Improving a nanobody against a PqqD family protein from Microbacteriaceae

The surface this nanobody covered on its target, a PqqD family protein from Microbacteriaceae, was a patch of mostly hydrophobic strands bordered by loops rich in charged residues. All structures and outcomes here came from computational prediction, and none were tested experimentally.

Target sequence: MTAEVLPVHHGEPAVPVRRAAALAIVDSDDRLVVLRLDDERCEPHVLRGTAIALWREIDGERSADAIIEALVERFDADFGTVRRDVLACLDTMRRTGLIEREQFGSP

Starting nanobody: QVQLVESGGGLVQAGGSLRLSCAASGIISSIKFVGWYRQAPGKERELVAGINVDDGETYYADSVKGRFTISRDNAKNTVYLQMNSLKPEDTAVYYCAALTLEDDVEFYWGQGTQVTVSS

Here is the predicted structure of the unmutated complex.
Amino acid sequence: MTAEVLPVHHGEPAVPVRRAAALAIVDSDDRLVVLRLDDERCEPHVLRGTAIALWREIDGERSADAIIEALVERFDADFGTVRRDVLACLDTMRRTGLIEREQFGSP
Amino acid sequence: QVQLVESGGGLVQAGGSLRLSCAASGIISSIKFVGWYRQAPGKERELVAGINVDDGETYYADSVKGRFTISRDNAKNTVYLQMNSLKPEDTAVYYCAALTLEDDVEFYWGQGTQVTVSS
Repeated sequence: MTAEVLPVHHGEPAVPVRRAAALAIVDSDDRLVVLRLDDERCEPHVLRGTAIALWREIDGERSADAIIEALVERFDADFGTVRRDVLACLDTMRRTGLIEREQFGSP
Repeated sequence: QVQLVESGGGLVQAGGSLRLSCAASGIISSIKFVGWYRQAPGKERELVAGINVDDGETYYADSVKGRFTISRDNAKNTVYLQMNSLKPEDTAVYYCAALTLEDDVEFYWGQGTQVTVSS
């Protein structure tokens, strides 16, 4: 088999998604509360629903794409929908300091 | 509803020790996290130590690691902060805080206890 297909463009290298370092976690059935230990405002961040499922997949080793694939399989859900929702949720988590920010092009 | 009462603050010489206590009352089963925070004059409030009530995991600020120990006595519904090798920069008002989970997620604060470390 020698047929070659040009790779689909992905834009950026795969970067593992990592939780921020200084967090306290309070887990319950319908809510997961994340406390940033370095936040002077002392505000709890409450995760519900699919955000909890996403949070539990963040292991510091898998990329966003790998996490999306795992969630699609686990919930037997539409790939396009899961991808959009996961990427939006990860963006929110980055902006609120719950996960590390991406580093582009850094060796 | 949760009420928190701190005790054990005071004046101590550098190198000394104090033990702070935080006694909880009210709907104690709703408490999931207890933390000790401190605020020195002119500085922001900072977490000193915390404990997750369900799994016992503890958290410490880098500035106090190895010197302070947080612990909990479930029978007395009390959380302690053992402070050893105290330094003048540990001088602050120390606050106990509890995170509760019921209908809402709430954070309750005690009134604070002064710790003063003299050189």

Numbering runs sequentially along each chain, not by an antibody scheme. Each mutant was made from, and compared with, the best design at that point, called the parent. Substitutions always refer to the nanobody.

1. V105D + F107V changed CDR3, where V105 lay against target V33, P44 and V46, and F107 grazed target L35 and C42. The predicted grip on the target loosened, so the parent stayed. D105 formed a salt bridge with target R31, and V107 settled against target C42. The new charge pair probably did not repay the loss of valine's hydrophobic contacts.

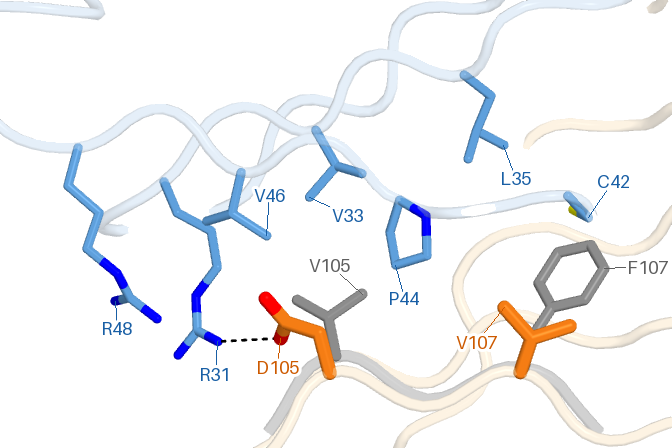
V105D + F107V near target R31, V33, C42, P44 and V46, with old side chains gray, new ones orange and target residues blue. Here and below, any dashes link polar atoms that lie close in one sampled model; the text counts only contacts that most of the models share.

2. L99I + E102W altered CDR3 at L99, which rested on target V26, L35 and P44, and E102, whose backbone hydrogen-bonded to target R31. Carrying both, the binder was predicted to attach less firmly, and the pair was dropped. W102 kept the backbone bond, but I99 had no lasting contact. Isoleucine branches closer to the backbone and may have fitted this spot less well.

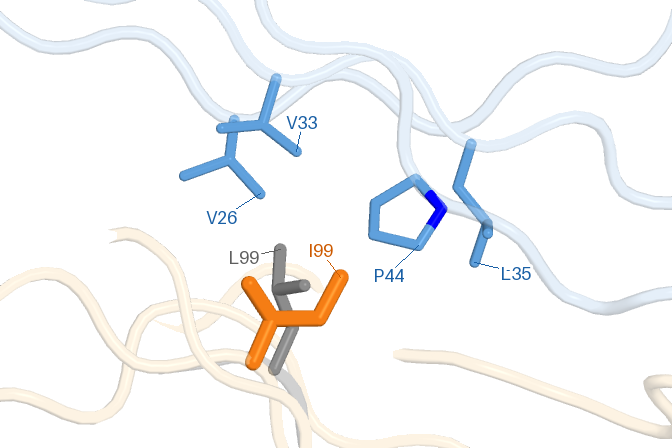
L99I beside target V26, L35 and P44.

3. N52Y + Y59W enlarged two CDR2 residues. N52 hydrogen-bonded to the backbone of target I25, and Y59 covered target A24 and L37. The pair likely made a far looser binder than the parent and was discarded. The model could not place this mutant reliably. Losing asparagine's compact amide and crowding the target's strand were both plausible causes.

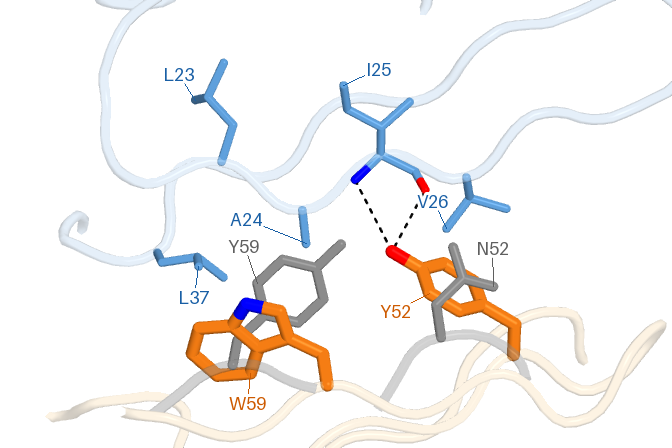
N52Y + Y59W near target A24, I25 and L37.

4. Y59R + L99K put positive charges in place of Y59, on target A24 and L37, and L99, on target V26, L35 and P44. Upon this change, the complex was predicted to form far less readily, leaving the parent in place. No trustworthy binding position emerged. Both sites faced nonpolar side chains, which would offer little compensation for stripping water from a charge.

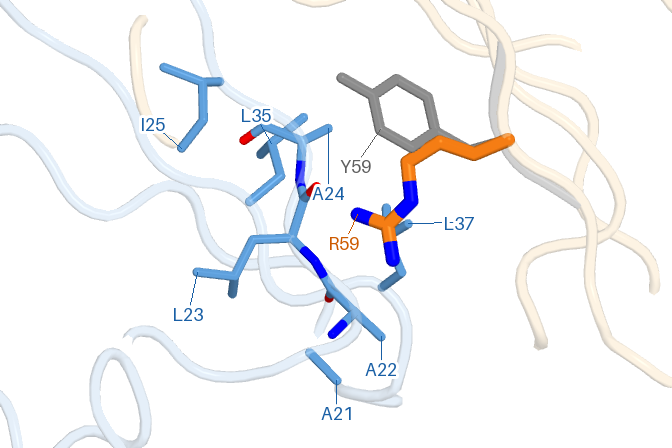
Y59R near target A24 and L37, with the mutant overlaid on the parent's pose.

5. E102Y + D104N removed two negative charges from CDR3. E102 bonded to target R31 through its backbone, while D104 only brushed that arginine. Put simply, the modelled binder stuck about as tightly as before, and the parent was retained. Both contacts survived, suggesting that neither acidic side chain contributed much.

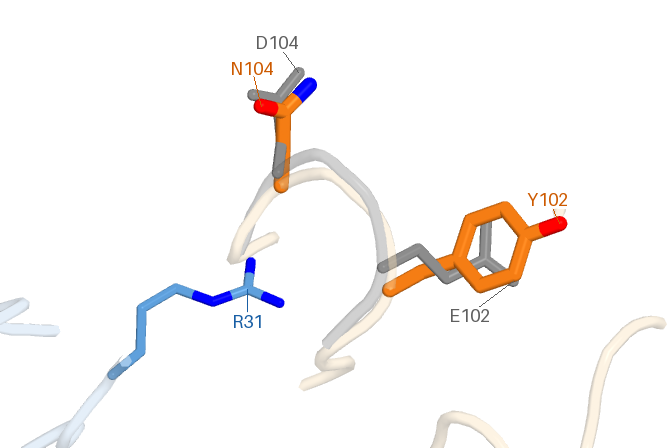
E102Y + D104N beside target R31.

6. Y59S + F107N swapped two aromatic rings for small polar groups. Y59 sat over target A24 and L37, and F107 skimmed target L35 and C42. With these substitutions, the binder was expected to bind more tightly, and it became the parent. S59 still touched A24 and L37, while N107 lightly met target C42 and P44. The framework now reached target D38: binder L47 made a backbone-to-backbone hydrogen bond with it, and binder E46 lay against it despite their like charges. A smaller residue at 59 may have let the framework approach, although neither substitution was tried alone.

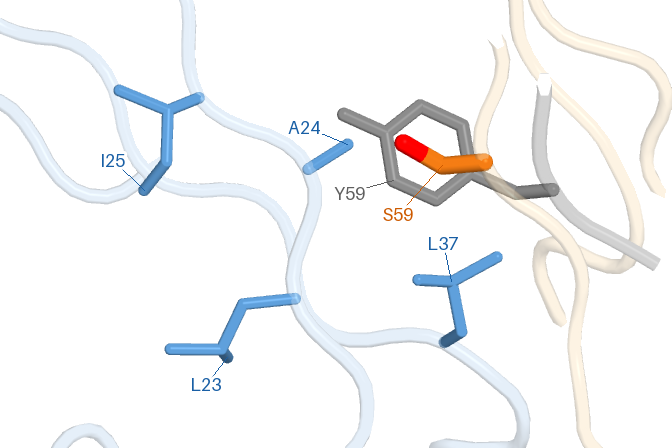
Y59S beside target A24 and L37.

7. S59D + D104G replaced the serine on target A24 and L37 and the aspartate at the edge of target R31. The computed grip loosened greatly, and the mutant was set aside. Its position on the target was uncertain. Aspartate would bring a charge to a hydrophobic spot, and glycine may have made CDR3 floppier.

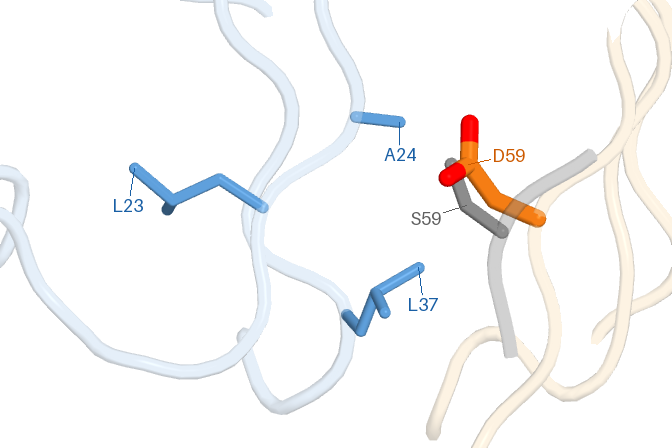
S59D near target L23, A24 and L37.

8. K32P + F33R changed CDR1, where K32 only just reached target V26 and F33 spanned target A24, V26 and L35. Carrying these, the binder was predicted to attach far less firmly, so neither was kept. The model found no convincing arrangement. Arginine was probably a poor substitute for a ring on this hydrophobic patch, and proline could have distorted the loop.

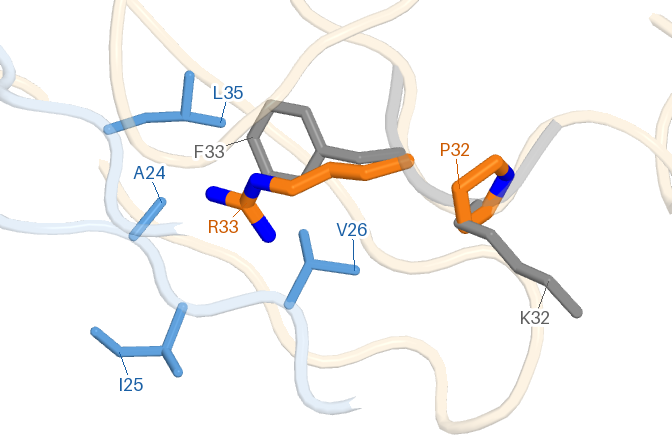
K32P + F33R near target A24, V26 and L35, overlaid on the parent's pose.

9. E57K + S59Y reversed the charge of CDR2 residue E57, which had no persistent contact, and restored tyrosine where serine touched target A24 and L37. This likely made a looser binder than the parent, which stayed. K57 remained out of contact, Y59 touched only A24, and binder E46 and L47 lost target D38. That fitted the idea of a bulky residue at 59 holding the framework away, though the charge reversal might also have mattered.

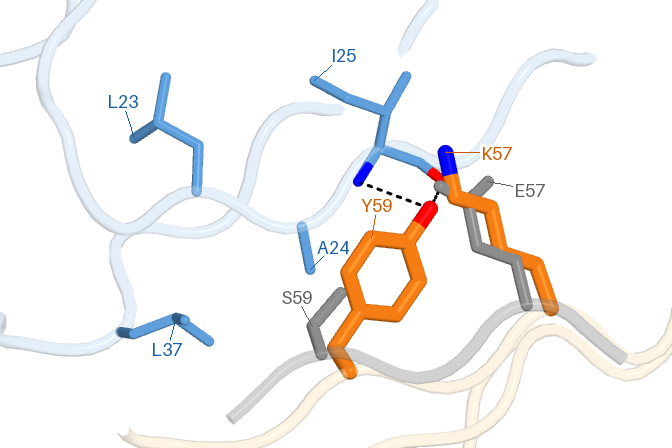
E57K + S59Y near target A24 and L37.

10. S59T + L99I introduced beta-branched residues for S59, on target A24 and L37, and L99, then on target V33 and P44. The modelled complex formed less readily, and the pair was rejected. T59 merely grazed L37, while I99 this time reached target L35, C42 and P44. The framework gained contacts with target E40, but binder E46 lost target D38 and binder F33 lost target V26. These conservative changes apparently shifted the fit across the interface.

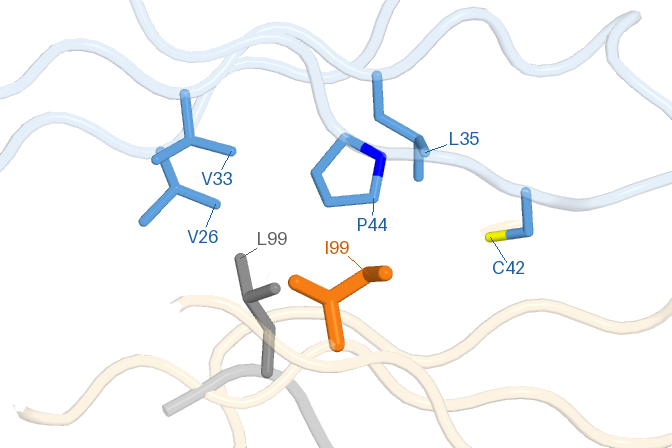
L99I among target V33, L35, C42 and P44.

11. D55S + D103E changed D55 in CDR2, which had no regular target contact, and D103 in CDR3, whose backbone bonded to target R31. Put simply, the binder was predicted to stick more tightly, and this mutant became the parent. S55 stayed clear of the target and E103 kept the same backbone bond, so the contacts did not explain the gain.

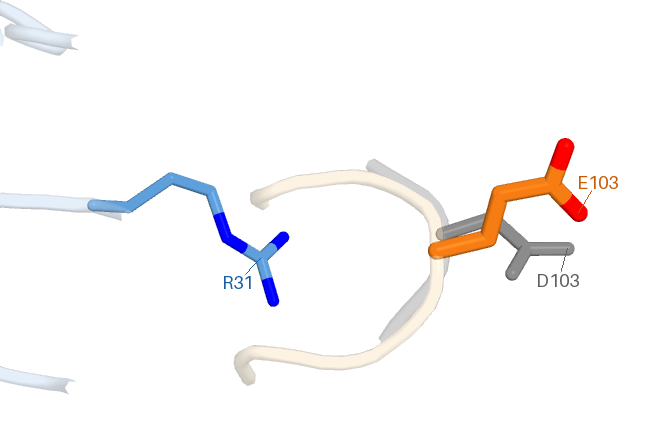
D103E beside target R31.

12. N52R + E103Y replaced N52, bonded to the backbone of target I25, and E103, whose own backbone held target R31. With this pair, the binder was expected to bind much less tightly, and the parent stood. Y103 preserved its bond, while R52 traded the I25 bond for a salt bridge with target D27. A flexible charge pair probably anchored CDR2 less well than asparagine's short link to the strand.

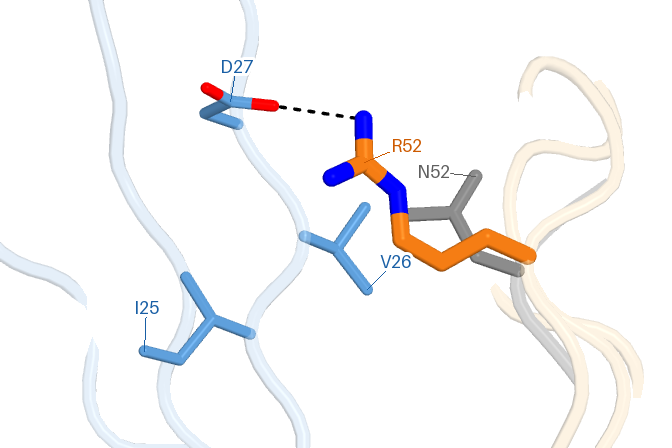
N52R near target I25 and D27.

13. S59P + L99E altered the serine against target A24 and L37 and the leucine against target V26, V33 and P44. The predicted grip became far looser, so both were abandoned. The mutant had no dependable placement. Glutamate would put a charge among hydrophobic residues, and proline may have disrupted the binder's strand at 59.

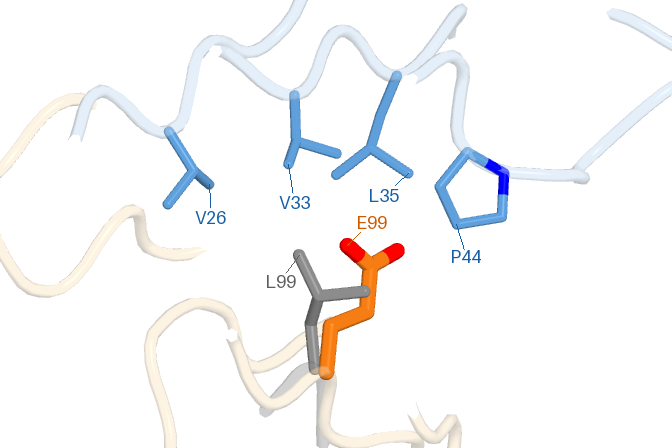
L99E near target V26, V33 and P44, overlaid on the parent's pose.

14. L101M + E102Y changed CDR3 at L101, which leaned on target V26, and E102, backbone-bonded to target R31. Carrying them, the binder was computed to attach less firmly and did not replace the parent. M101 moved to target R31 and V33, Y102 only brushed R31, and binder D62 lost its backbone bond to target D38. Because E102Y had been tolerated in mutant 5, methionine was the likelier cause, though the parent differed.

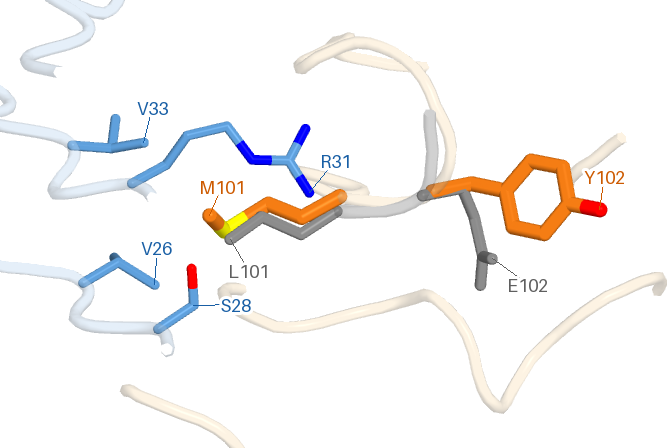
L101M + E102Y near target V26, R31 and V33.

15. S59R + N107S exchanged S59, on target A24 and L37, and N107, in faint contact with target P44. This likely made a far looser binder, and the parent was unchanged. R59 only skimmed target A21 and L23, and S107 remained marginal. Binder L47 lost its bond to target D38, and binder A61 left target L37. The long arginine seemed unable to fit where serine had.

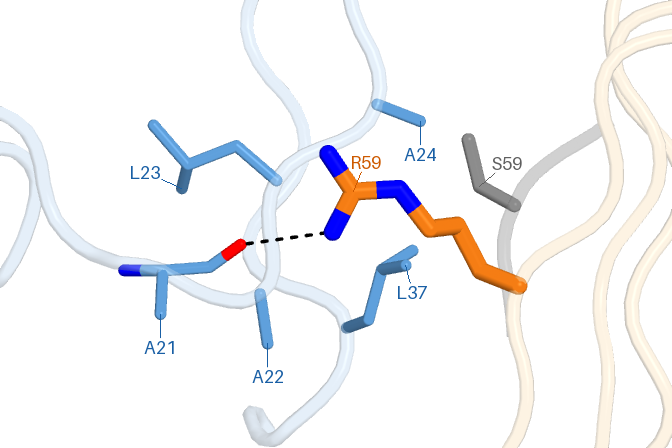
S59R near target A21, L23, A24 and L37.

16. S59Y + V105I added bulk at S59, against target A24 and L37, and V105, against target V33 and V46. Upon these substitutions, the predicted complex formed much less readily, and they were not carried forward. Y59 touched target L23, A24 and L37 and hydrogen-bonded to the backbone of target I25, while I105 kept only V46. Binder L47 and A61 again lost target D38 and L37, respectively, so tyrosine's local gains appeared to come at the framework's expense.

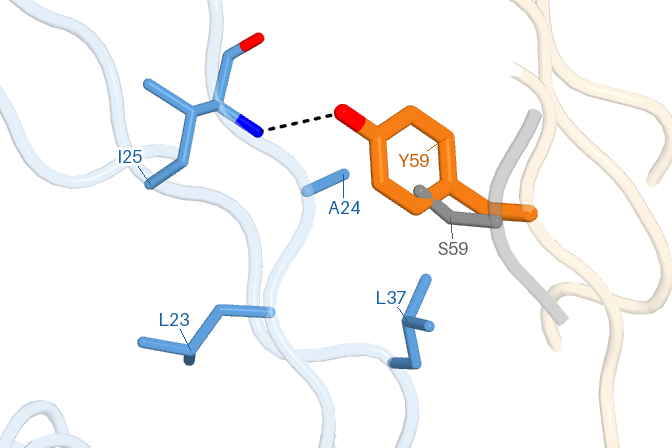
S59Y beside target L23, A24, I25 and L37.

17. F33Y + L101Y placed tyrosines at F33, over target A24, V26 and L35, and L101, also on V26. Put simply, the binder was predicted to stick far less tightly, so the parent remained. The model could not settle on a bound arrangement. A buried hydroxyl at 33 or excess bulk at 101 could have been responsible.

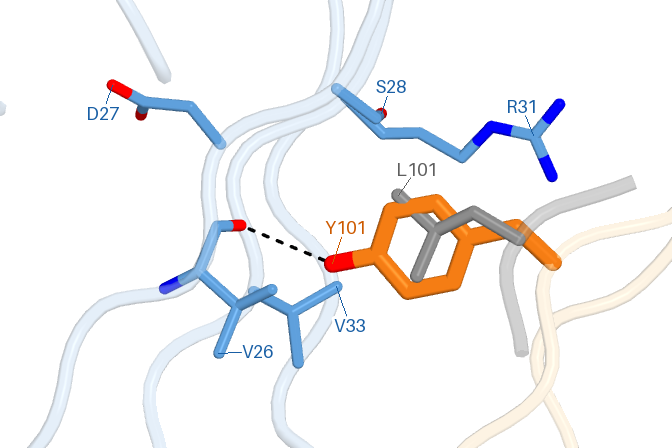
L101Y near target V26, R31 and V33.

18. S59Y + L99G enlarged the residue on target A24 and L37 and removed the side chain on target V26, V33 and P44. With both, the binder was expected to bind far less tightly, and the parent was kept. No reliable docking was found. Glycine probably left a hydrophobic gap, compounding any crowding from tyrosine.

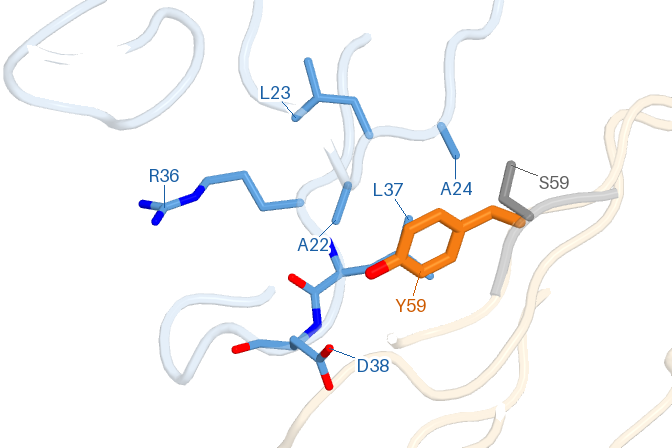
S59Y near target A24, L37 and D38, overlaid on the parent's pose.

The best design overall was mutant 11, carrying D55S + Y59S + D103E + F107N. It was predicted to bind far better than the starting nanobody, with moderate confidence in the modelled interface.

Final nanobody: QVQLVESGGGLVQAGGSLRLSCAASGIISSIKFVGWYRQAPGKERELVAGINVDSGETSYADSVKGRFTISRDNAKNTVYLQMNSLKPEDTAVYYCAALTLEEDVENYWGQGTQVTVSS

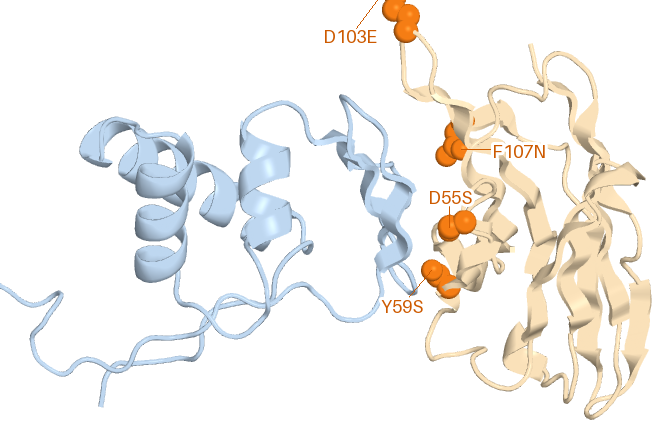
The final complex, with the target pale blue, the binder pale orange and side chains that differ from the start as orange spheres.

The predictions favored hydrophobic side chains over the target's strands: binder F33 on target A24, V26 and L35, binder L99 on target V26, V33 and P44, binder L101 on target V26, and binder V105 on target V33 and V46. Since substitutions came in pairs, each position's preference remained an inference.

Around that core, they favored asparagine at binder 52, bonded to the backbone of target I25, and serine at 59. The latter appeared to leave room for framework residues L47, A61, D62 and S63 along target L37 and D38. Binder 102 and 103 held target R31 through their backbones, so loop shape probably mattered more there than charge.

The changes to avoid were charges on the hydrophobic patch, reshaping its close-fitting side chains, and bulk at 52 or 59. Mutants that gained a salt bridge while giving up hydrophobic packing or the I25 bond were predicted to bind more weakly.